The target is a DUF952 domain-containing protein.

Target sequence: MFHITTDADWARAQAEGAYSASTRELTLAQVGFVHCAFEEQVAGVANSFFRGVAKLVVLRISIDKLNAEVRYEDLEGGNVLFPHVYGPLNLDAVVAVMALPRGRDGTFTFTVAATS

Starting minibinder: SEHLEQVRRELARLMEDPEGRRRAREVLERVRRGEISENEAARRLRRLLREFGIMEEPGPYPSAYIKYAVRQAVRRLSQ

The two are predicted to dock like this:
């Protein structure tokens, strides 16, 4: 499971001992969940909602290590489920921090390298 | 924030229409009474914006912004 965030928000989470943002400038307290995504959804979310945001990173999250409940919900209304984490992300559940690079045309791409 | 300002403008335009205001207030009252969730309310309000032709582009911002507006509005109704 993945979450798009800023370098600054991730640094704050490390200093505070837990991650409690949600999406863009909205917080967990404001919305009630941390907005996450499946691997194949990351680029679409980034291109739809994050094109003007600098210094993006992607958190890879192990669901088995999360303290908070994960729900799979269609808040956007397009019959597409996204994982929502109903509580802070405990930092030991974040198993990787990855760059989210822009291509030459300014669009984001995201793939996790498959290794056997 | 630009997205918060846009959501506020769009919801204000919906509330200026007498039918839009009636339907939006009904959604918020159902949340306050516990009949529907805040997520369902956010979904219904996004549908209303689309039905009234108020949304400038399909999904230019995450629906979390509408959910935040719902949460704030319900809190005010409960005062």
């Amino acid at each position: 499971m993945f979450h798009i965030t800023t370098d600054a928000d991730w640094a704050r989470a490390q200093a505070e001992g837990a991650y409690s943002a949600s999406t863009r400038e909205l917080t967990l307290a404001q919305v009630g969940f941390v907005h996450c995504a499946f691997e194949e959804q990351v680029a679409g979310v980034a291109n739809s909602f994050f094109r003007g945001v600098a210094k993006l990173v992607v958190l890879r999250i192990s669901i088995d290590k999360l303290n908070a409940e994960v729900r799979y919900e269609d808040l956007e209304g397009g019959n597409v489920l996204f994982p929502h984490v109903y509580g802070p992300l405990n930092l030991d559940a974040v198993v990787a921090v990855m760059a989210l690079p822009r291509g030459r045309d300014g669009t984001f791409t995201f793939t996790v390298a498959a290794t056997s | 924030s630009e997205h918060l300002e846009q959501v506020r403008r769009e919801l204000a335009r919906l509330m200026e229409d007498p039918e839009g205001r009636r339907r939006a207030r009904e959604v918020l009252e159902r949340v306050r009474r516990g009949e529907i969730s805040e997520n369902e309310a956010a979904r219904r309000l996004r549908r209303l914006l689309r039905e009234f032709g108020i949304m400038e582009e399909p999904g230019p911002y995450p629906s979390a912004y509408i959910k935040y507006a719902v949460r704030q509005a319900v809190r005010r109704l409960s005062q």

Every structure and outcome here reflects a computed view of the interface, and none comes from a laboratory measurement.

Trial 1 changes S to V at position 63, A to F at position 64 and Y to R at position 65, all in the binder's fourth helix. S63 lies against target L75 and hydrogen-bonds to target E76, A64 grazes target T23, L26, V31 and L75, and Y65 rests on target L26 while hydrogen-bonding to target E25. Following these substitutions, the complex is predicted to be far less stable. No reliable pose emerges, and the effects of lost hydrogen bonds and added bulk cannot be separated.

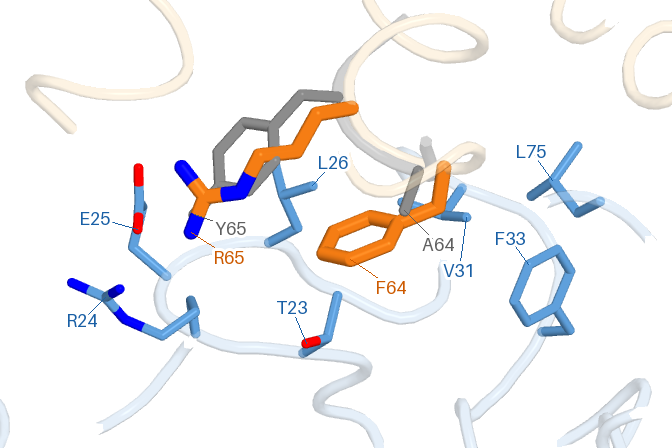
A to F at position 64 and Y to R at position 65 are overlaid on the earlier pose near target E25, L26 and V31, with old side chains gray, new ones orange and target residues blue. Throughout, dashed lines are the polar contacts of just the one model drawn; the description keeps to bonds found in a majority of the models.

Trial 2 changes Y to N at position 61, Y to W at position 65 and K to M at position 67. Loop residue Y61 brushes target F49, Y65 meets target E25 and L26, and K67, in the fourth helix, lies on target F33 and hydrogen-bonds to the backbone of target V31. According to the prediction, this variant binds far worse than the working design. Its placement is uncertain. Methionine cannot supply lysine's hydrogen bond, which may be part of the cost.

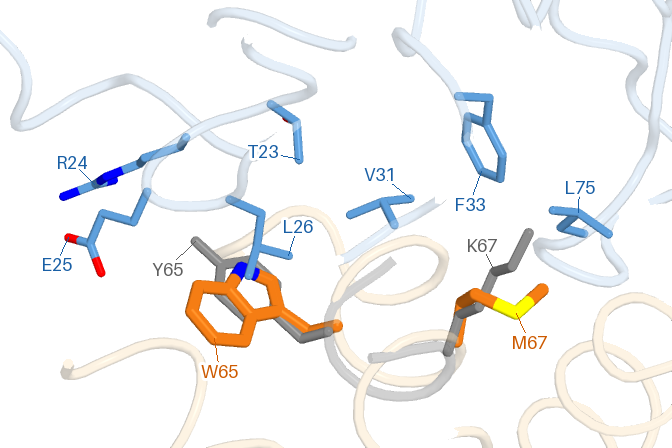
Y to W at position 65 and K to M at position 67 appear with target E25, L26, V31 and F33.

Trial 3 changes P to H at position 62, A to W at position 64 and Y to L at position 68. P62, just before the fourth helix, sits against target F49. Within that helix, A64 skims the surface around target V31 and Y68 leans on target Q30. Predicted binding is much lower, with no dependable pose. Tryptophan may be too large for alanine's place, though it is not tested alone.

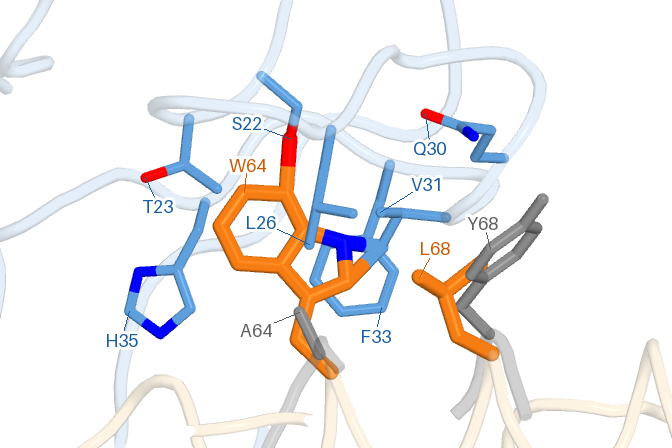
A to W at position 64 and Y to L at position 68 appear with target T23, L26, Q30 and V31.

Trial 4 changes M to A at position 15, P to M at position 62 and K to R at position 67. M15, in the first helix, has no lasting target contact, while P62 meets target F49 and K67 meets target V31 and F33. Built into the working design, these substitutions loosen predicted binding. Both interface replacements keep their partners and add hydrogen bonds, from the M62 backbone to target E76 and from R67 to target Y86. However, binder R43 and S63 lose packing against target L75 and E76, respectively, so the gains may come at the expense of fit nearby.

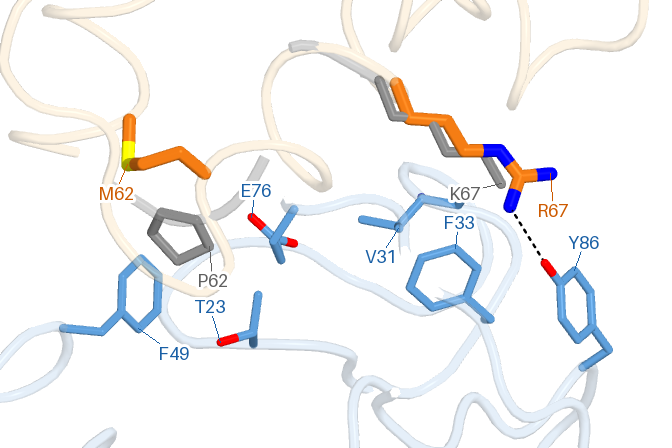
K to R at position 67 and P to M at position 62 appear with target F33, F49, E76 and Y86.

Trial 5 changes S to G at position 1, N to A at position 39 and P to M at position 62. The terminal S1 hydrogen-bonds to target E25, N39 in the third helix does so to target E73 and Y86, and P62 touches target F49. The variant's modelled grip is far looser than before, and it has no trustworthy pose. Removing two hydrogen-bonding side chains is a plausible cause.

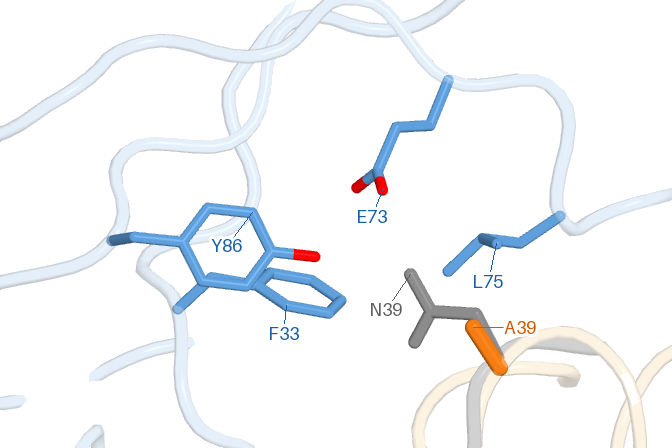
N to A at position 39 appears with target E73, L75 and Y86.

Trial 6 changes Y to K at position 65, K to D at position 67 and R to L at position 71. Y65 contacts target E25 and L26, and K67 contacts target V31 and F33. A helical turn further on, R71 lies across target Q30 and V31, hydrogen-bonding to the Q30 backbone. Adding these substitutions is expected to make binding much weaker. The pose is unresolved, but neither aspartate nor leucine would normally donate a side-chain hydrogen bond to a backbone carbonyl, which may contribute.

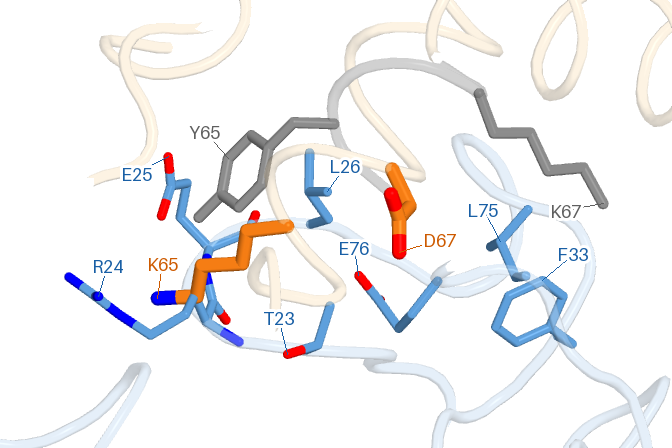
Y to K at position 65 and K to D at position 67 are overlaid on the earlier pose near target E25, L26 and F33.

Trial 7 changes Y to L at position 61, Y to F at position 68 and R to H at position 71. Y61 grazes target F49, Y68 touches target Q30, and R71 holds target Q30 and V31. After these substitutions, the computed complex is far less stable. L61 settles against target F49 and F68 keeps target Q30, but H71 makes no lasting contact and binder K67 slips off target F33. Histidine's shorter reach is a likely contributor.

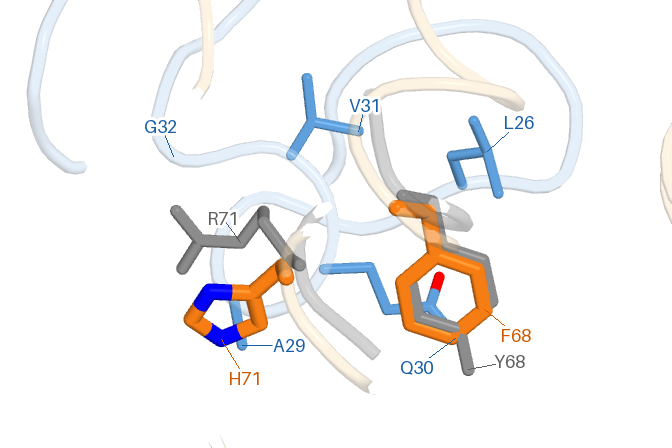
R to H at position 71 and Y to F at position 68 appear with target A29, Q30 and V31.

Trial 8 changes H to M at position 3, G to K at position 59 and A to L at position 69. H3, in the first helix, hydrogen-bonds to target R24, loop residue G59 brushes target F49, and A69, in the fourth helix, has no steady target partner. The prediction has this variant binding better, and it becomes the working design. M3 lies against target R24 and F49, and binder P60 now meets F49 too, while K59 and L69 make no lasting contact. Flexible, nonpolar methionine may suit the aromatic ring, although no substitution can be credited alone.

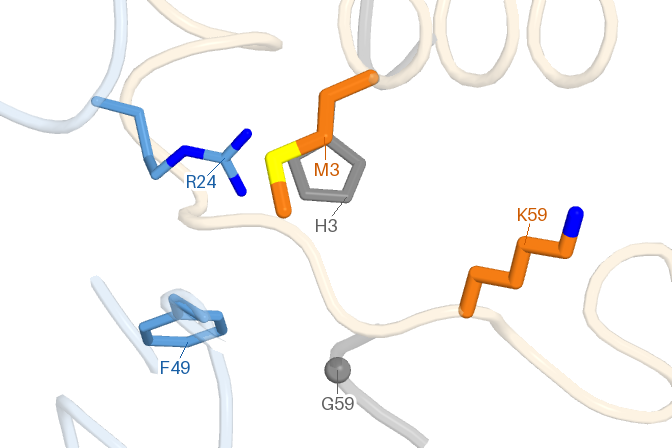
H to M at position 3 and G to K at position 59 appear with target R24 and F49.

Trial 9 changes P to Q at position 60, P to K at position 62 and S to Y at position 63. P60 touches target F49, P62 touches target T23 and F49, and S63 engages target L75 and E76. Predicted binding is about steady, and the working design is kept. Q60 reaches target V45 and S48, and Y63 spreads over a wider patch, hydrogen-bonding to target H35 and H84. Meanwhile K62 loses contact and binder S1 gives up its hydrogen bond to target E25, so gains and losses may cancel.

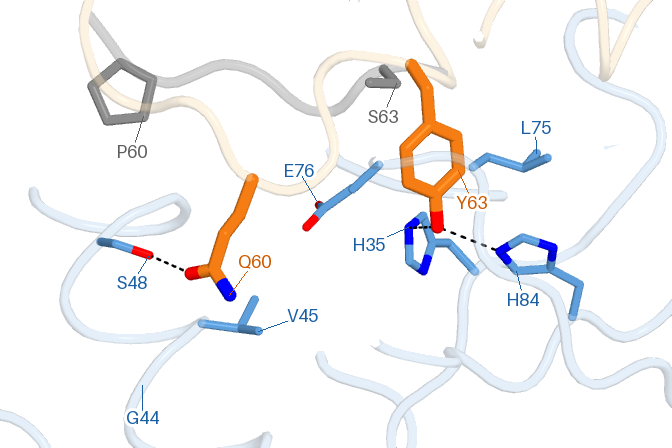
S to Y at position 63 and P to Q at position 60 appear with target H35, V45, S48 and H84.

Trial 10 changes only Y to E at position 61, where tyrosine lightly touches target F49 and E76. Placed in the working design, this substitution greatly loosens modelled binding and leaves no reliable pose. Such faint contacts do not explain the loss. Glutamate may be repelled by target E76, or tyrosine may help shape the binder's loop.

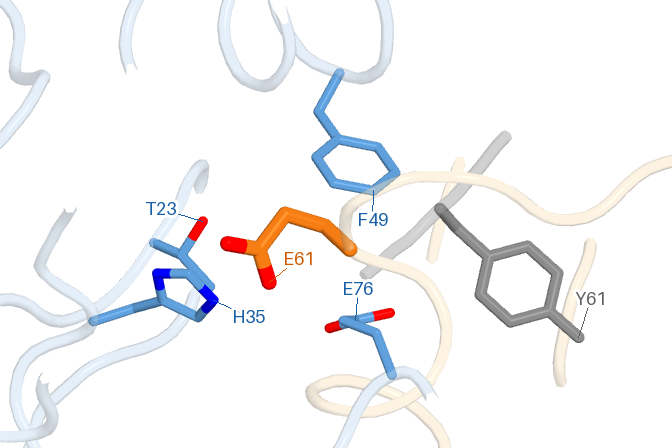
Y to E at position 61 is overlaid on the earlier pose near target F49 and E76.

Trial 11 changes S to E at position 1, R to E at position 50 and A to H at position 64. S1 hydrogen-bonds to target E25, R50 in the third helix has no lasting target contact, and A64 now sits against target V31. The variant's predicted grip is much looser. E1 only grazes the like-charged target E25. H64 hydrogen-bonds to target T23 and presses on target V31, F33 and H35, but binder M3 loses target F49 and binder K67 loses target F33. Crowding would fit the results with phenylalanine and tryptophan here, though each comes with other substitutions.

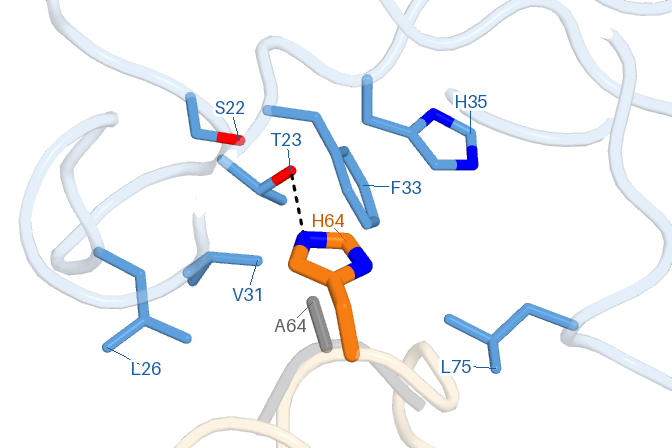
A to H at position 64 appears with target T23, V31, F33 and H35.

Trial 12 changes P to K at position 62, K to R at position 67 and R to K at position 71. P62 rests on target T23 and F49, K67 on target V31 and F33, and R71 hydrogen-bonds to the backbone of target A29 and Q30. These substitutions are expected to make binding weaker. R67 keeps the bond to target V31, but K62 only brushes target E76, and K71 packs without hydrogen bonds. Preserving charge at position 71 apparently does not preserve arginine's bonding geometry.

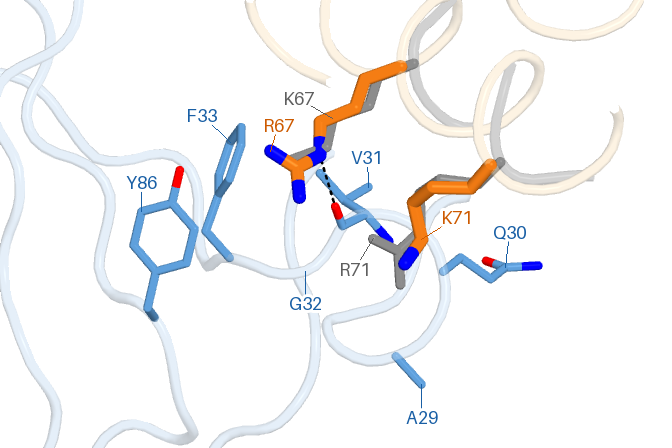
K to R at position 67 and R to K at position 71 appear with target A29, Q30, V31 and F33.

Trial 13 changes P to G at position 62, removing the ring that meets target T23 and F49. Following this substitution, the modelled complex is less stable. The G62 backbone hydrogen-bonds to target E76, and binder Y61 gains contacts with target T23, H35 and V45. These probably fail to repay the loss of proline's packing and rigidity.

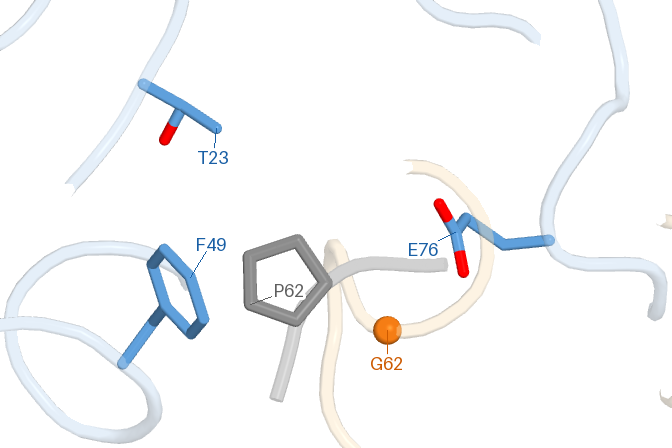
P to G at position 62 appears with target T23, F49 and E76.

Trial 14 changes Y to T at position 65, where tyrosine lies against target L26. According to the prediction, the variant binds far worse than the working design. T65 scarcely reaches target L26, and binder M3 loses target F49. Tyrosine's size and shape seem important, consistent with the variants carrying arginine, tryptophan or lysine here.

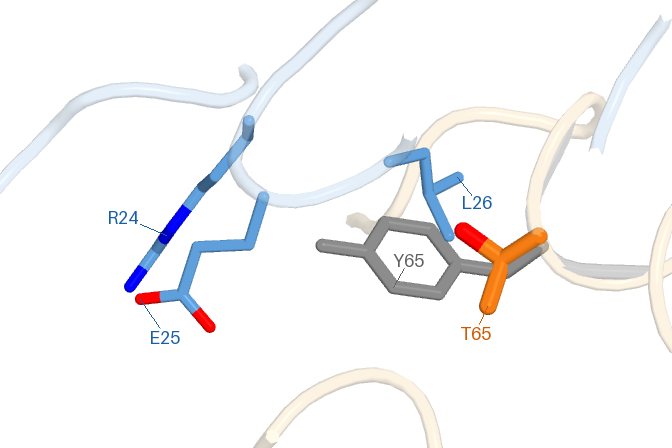
Y to T at position 65 appears with target R24, E25 and L26.

Trial 15 changes P to A at position 60, a loop site resting on target F49. Predicted binding is higher, and the substitution joins the working design. A60 only grazes F49, so contacts do not explain the gain. Alanine may let the loop adopt a less strained shape.

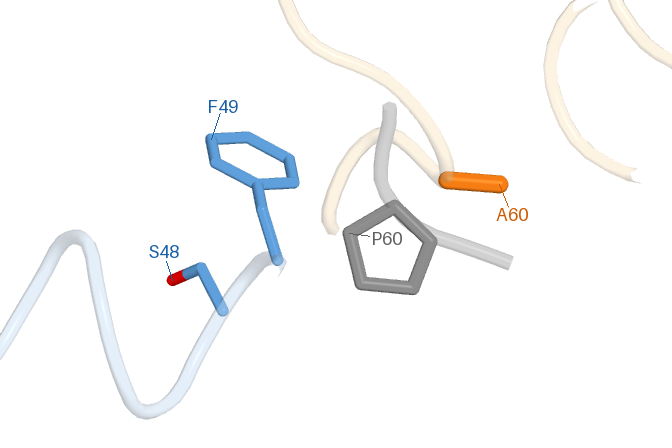
P to A at position 60 appears with target S48 and F49.

Trial 16 changes R to E at position 13, R to E at position 25 and A to G at position 41, in the binder's first, second and third helices. None of these residues steadily touches the target. Introduced together, the substitutions tighten predicted binding and are carried forward. The new residues make no lasting target contact either, so any benefit is presumably indirect, perhaps through charge balance or helix packing.

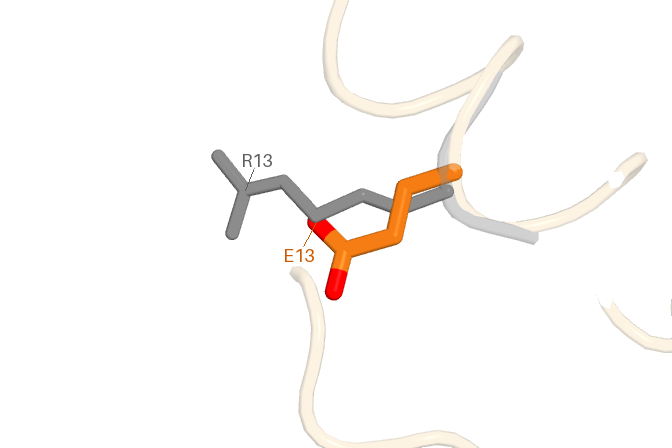
R to E at position 13 appears with no target residue near enough to draw.

Trial 17 changes R to M at position 46, K to Y at position 59 and R to K at position 75. R46, in the third helix, hydrogen-bonds to the backbone of target L75 and lies against target E76, with which K59 now forms a salt bridge. Binder R75, in the fourth helix, has no steady target partner. The variant's computed grip is far looser than before. M46 merely brushes target L75 and E76, Y59 touches E76 without a charge to pair with it, and binder S63 and Y65 lose hydrogen bonds to target L75 and E25, respectively. Removing positive charge beside target E76 is a likely cause.

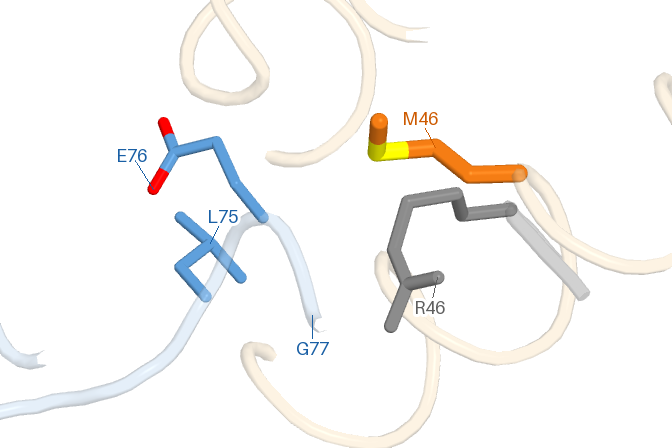
R to M at position 46 appears with target L75, E76 and G77.

The best design overall is the one from trial 16, which has a confidently modelled interface and is predicted to bind far better than the start. It combines the substitutions of trials 8, 15 and 16, giving the binder M3, E13, E25, G41, K59, A60 and L69.

Final sequence: SEMLEQVRRELAELMEDPEGRRRAEEVLERVRRGEISENEGARRLRRLLREFGIMEEPKAYPSAYIKYLVRQAVRRLSQ

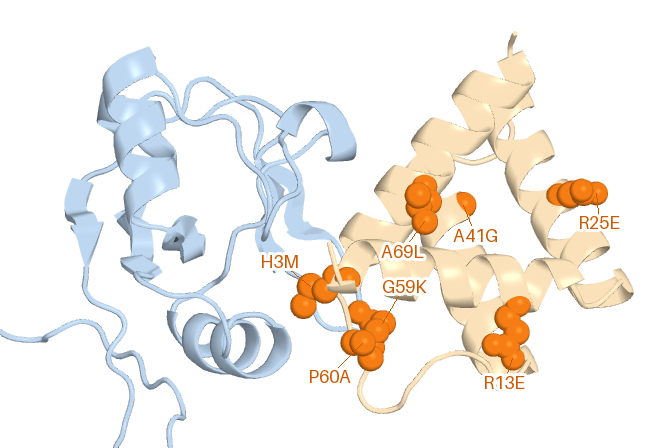
The whole final complex shows the target in pale blue and the binder in pale orange, with side chains that differ from the start as orange spheres.

The predictions favor an interface built around the binder's fourth helix. They prefer a small residue at position 64 against target V31, and tyrosine at position 65 against target E25 and L26. Long hydrogen-bond donors, K67 and R71, reach the target backbone from A29 to V31, while binder Y68 covers target L26 and Q30.

Around the target loop from E73 to E76, they favor polar and positive binder side chains: N39, R43, R46, K59 and S63, although tyrosine at position 63 is tolerated in one combination. Around target F49 they favor nonpolar packing from binder M3 and P62, with alanine preferred to proline at position 60.

The clearest things to avoid, each tested alone, are glutamate at position 61, glycine at position 62 and threonine at position 65. With less certainty, the combined substitutions also argue against bulk at position 64, losing the hydrogen bonds of positions 39, 67 and 71, and stripping positive charge from beside target E76.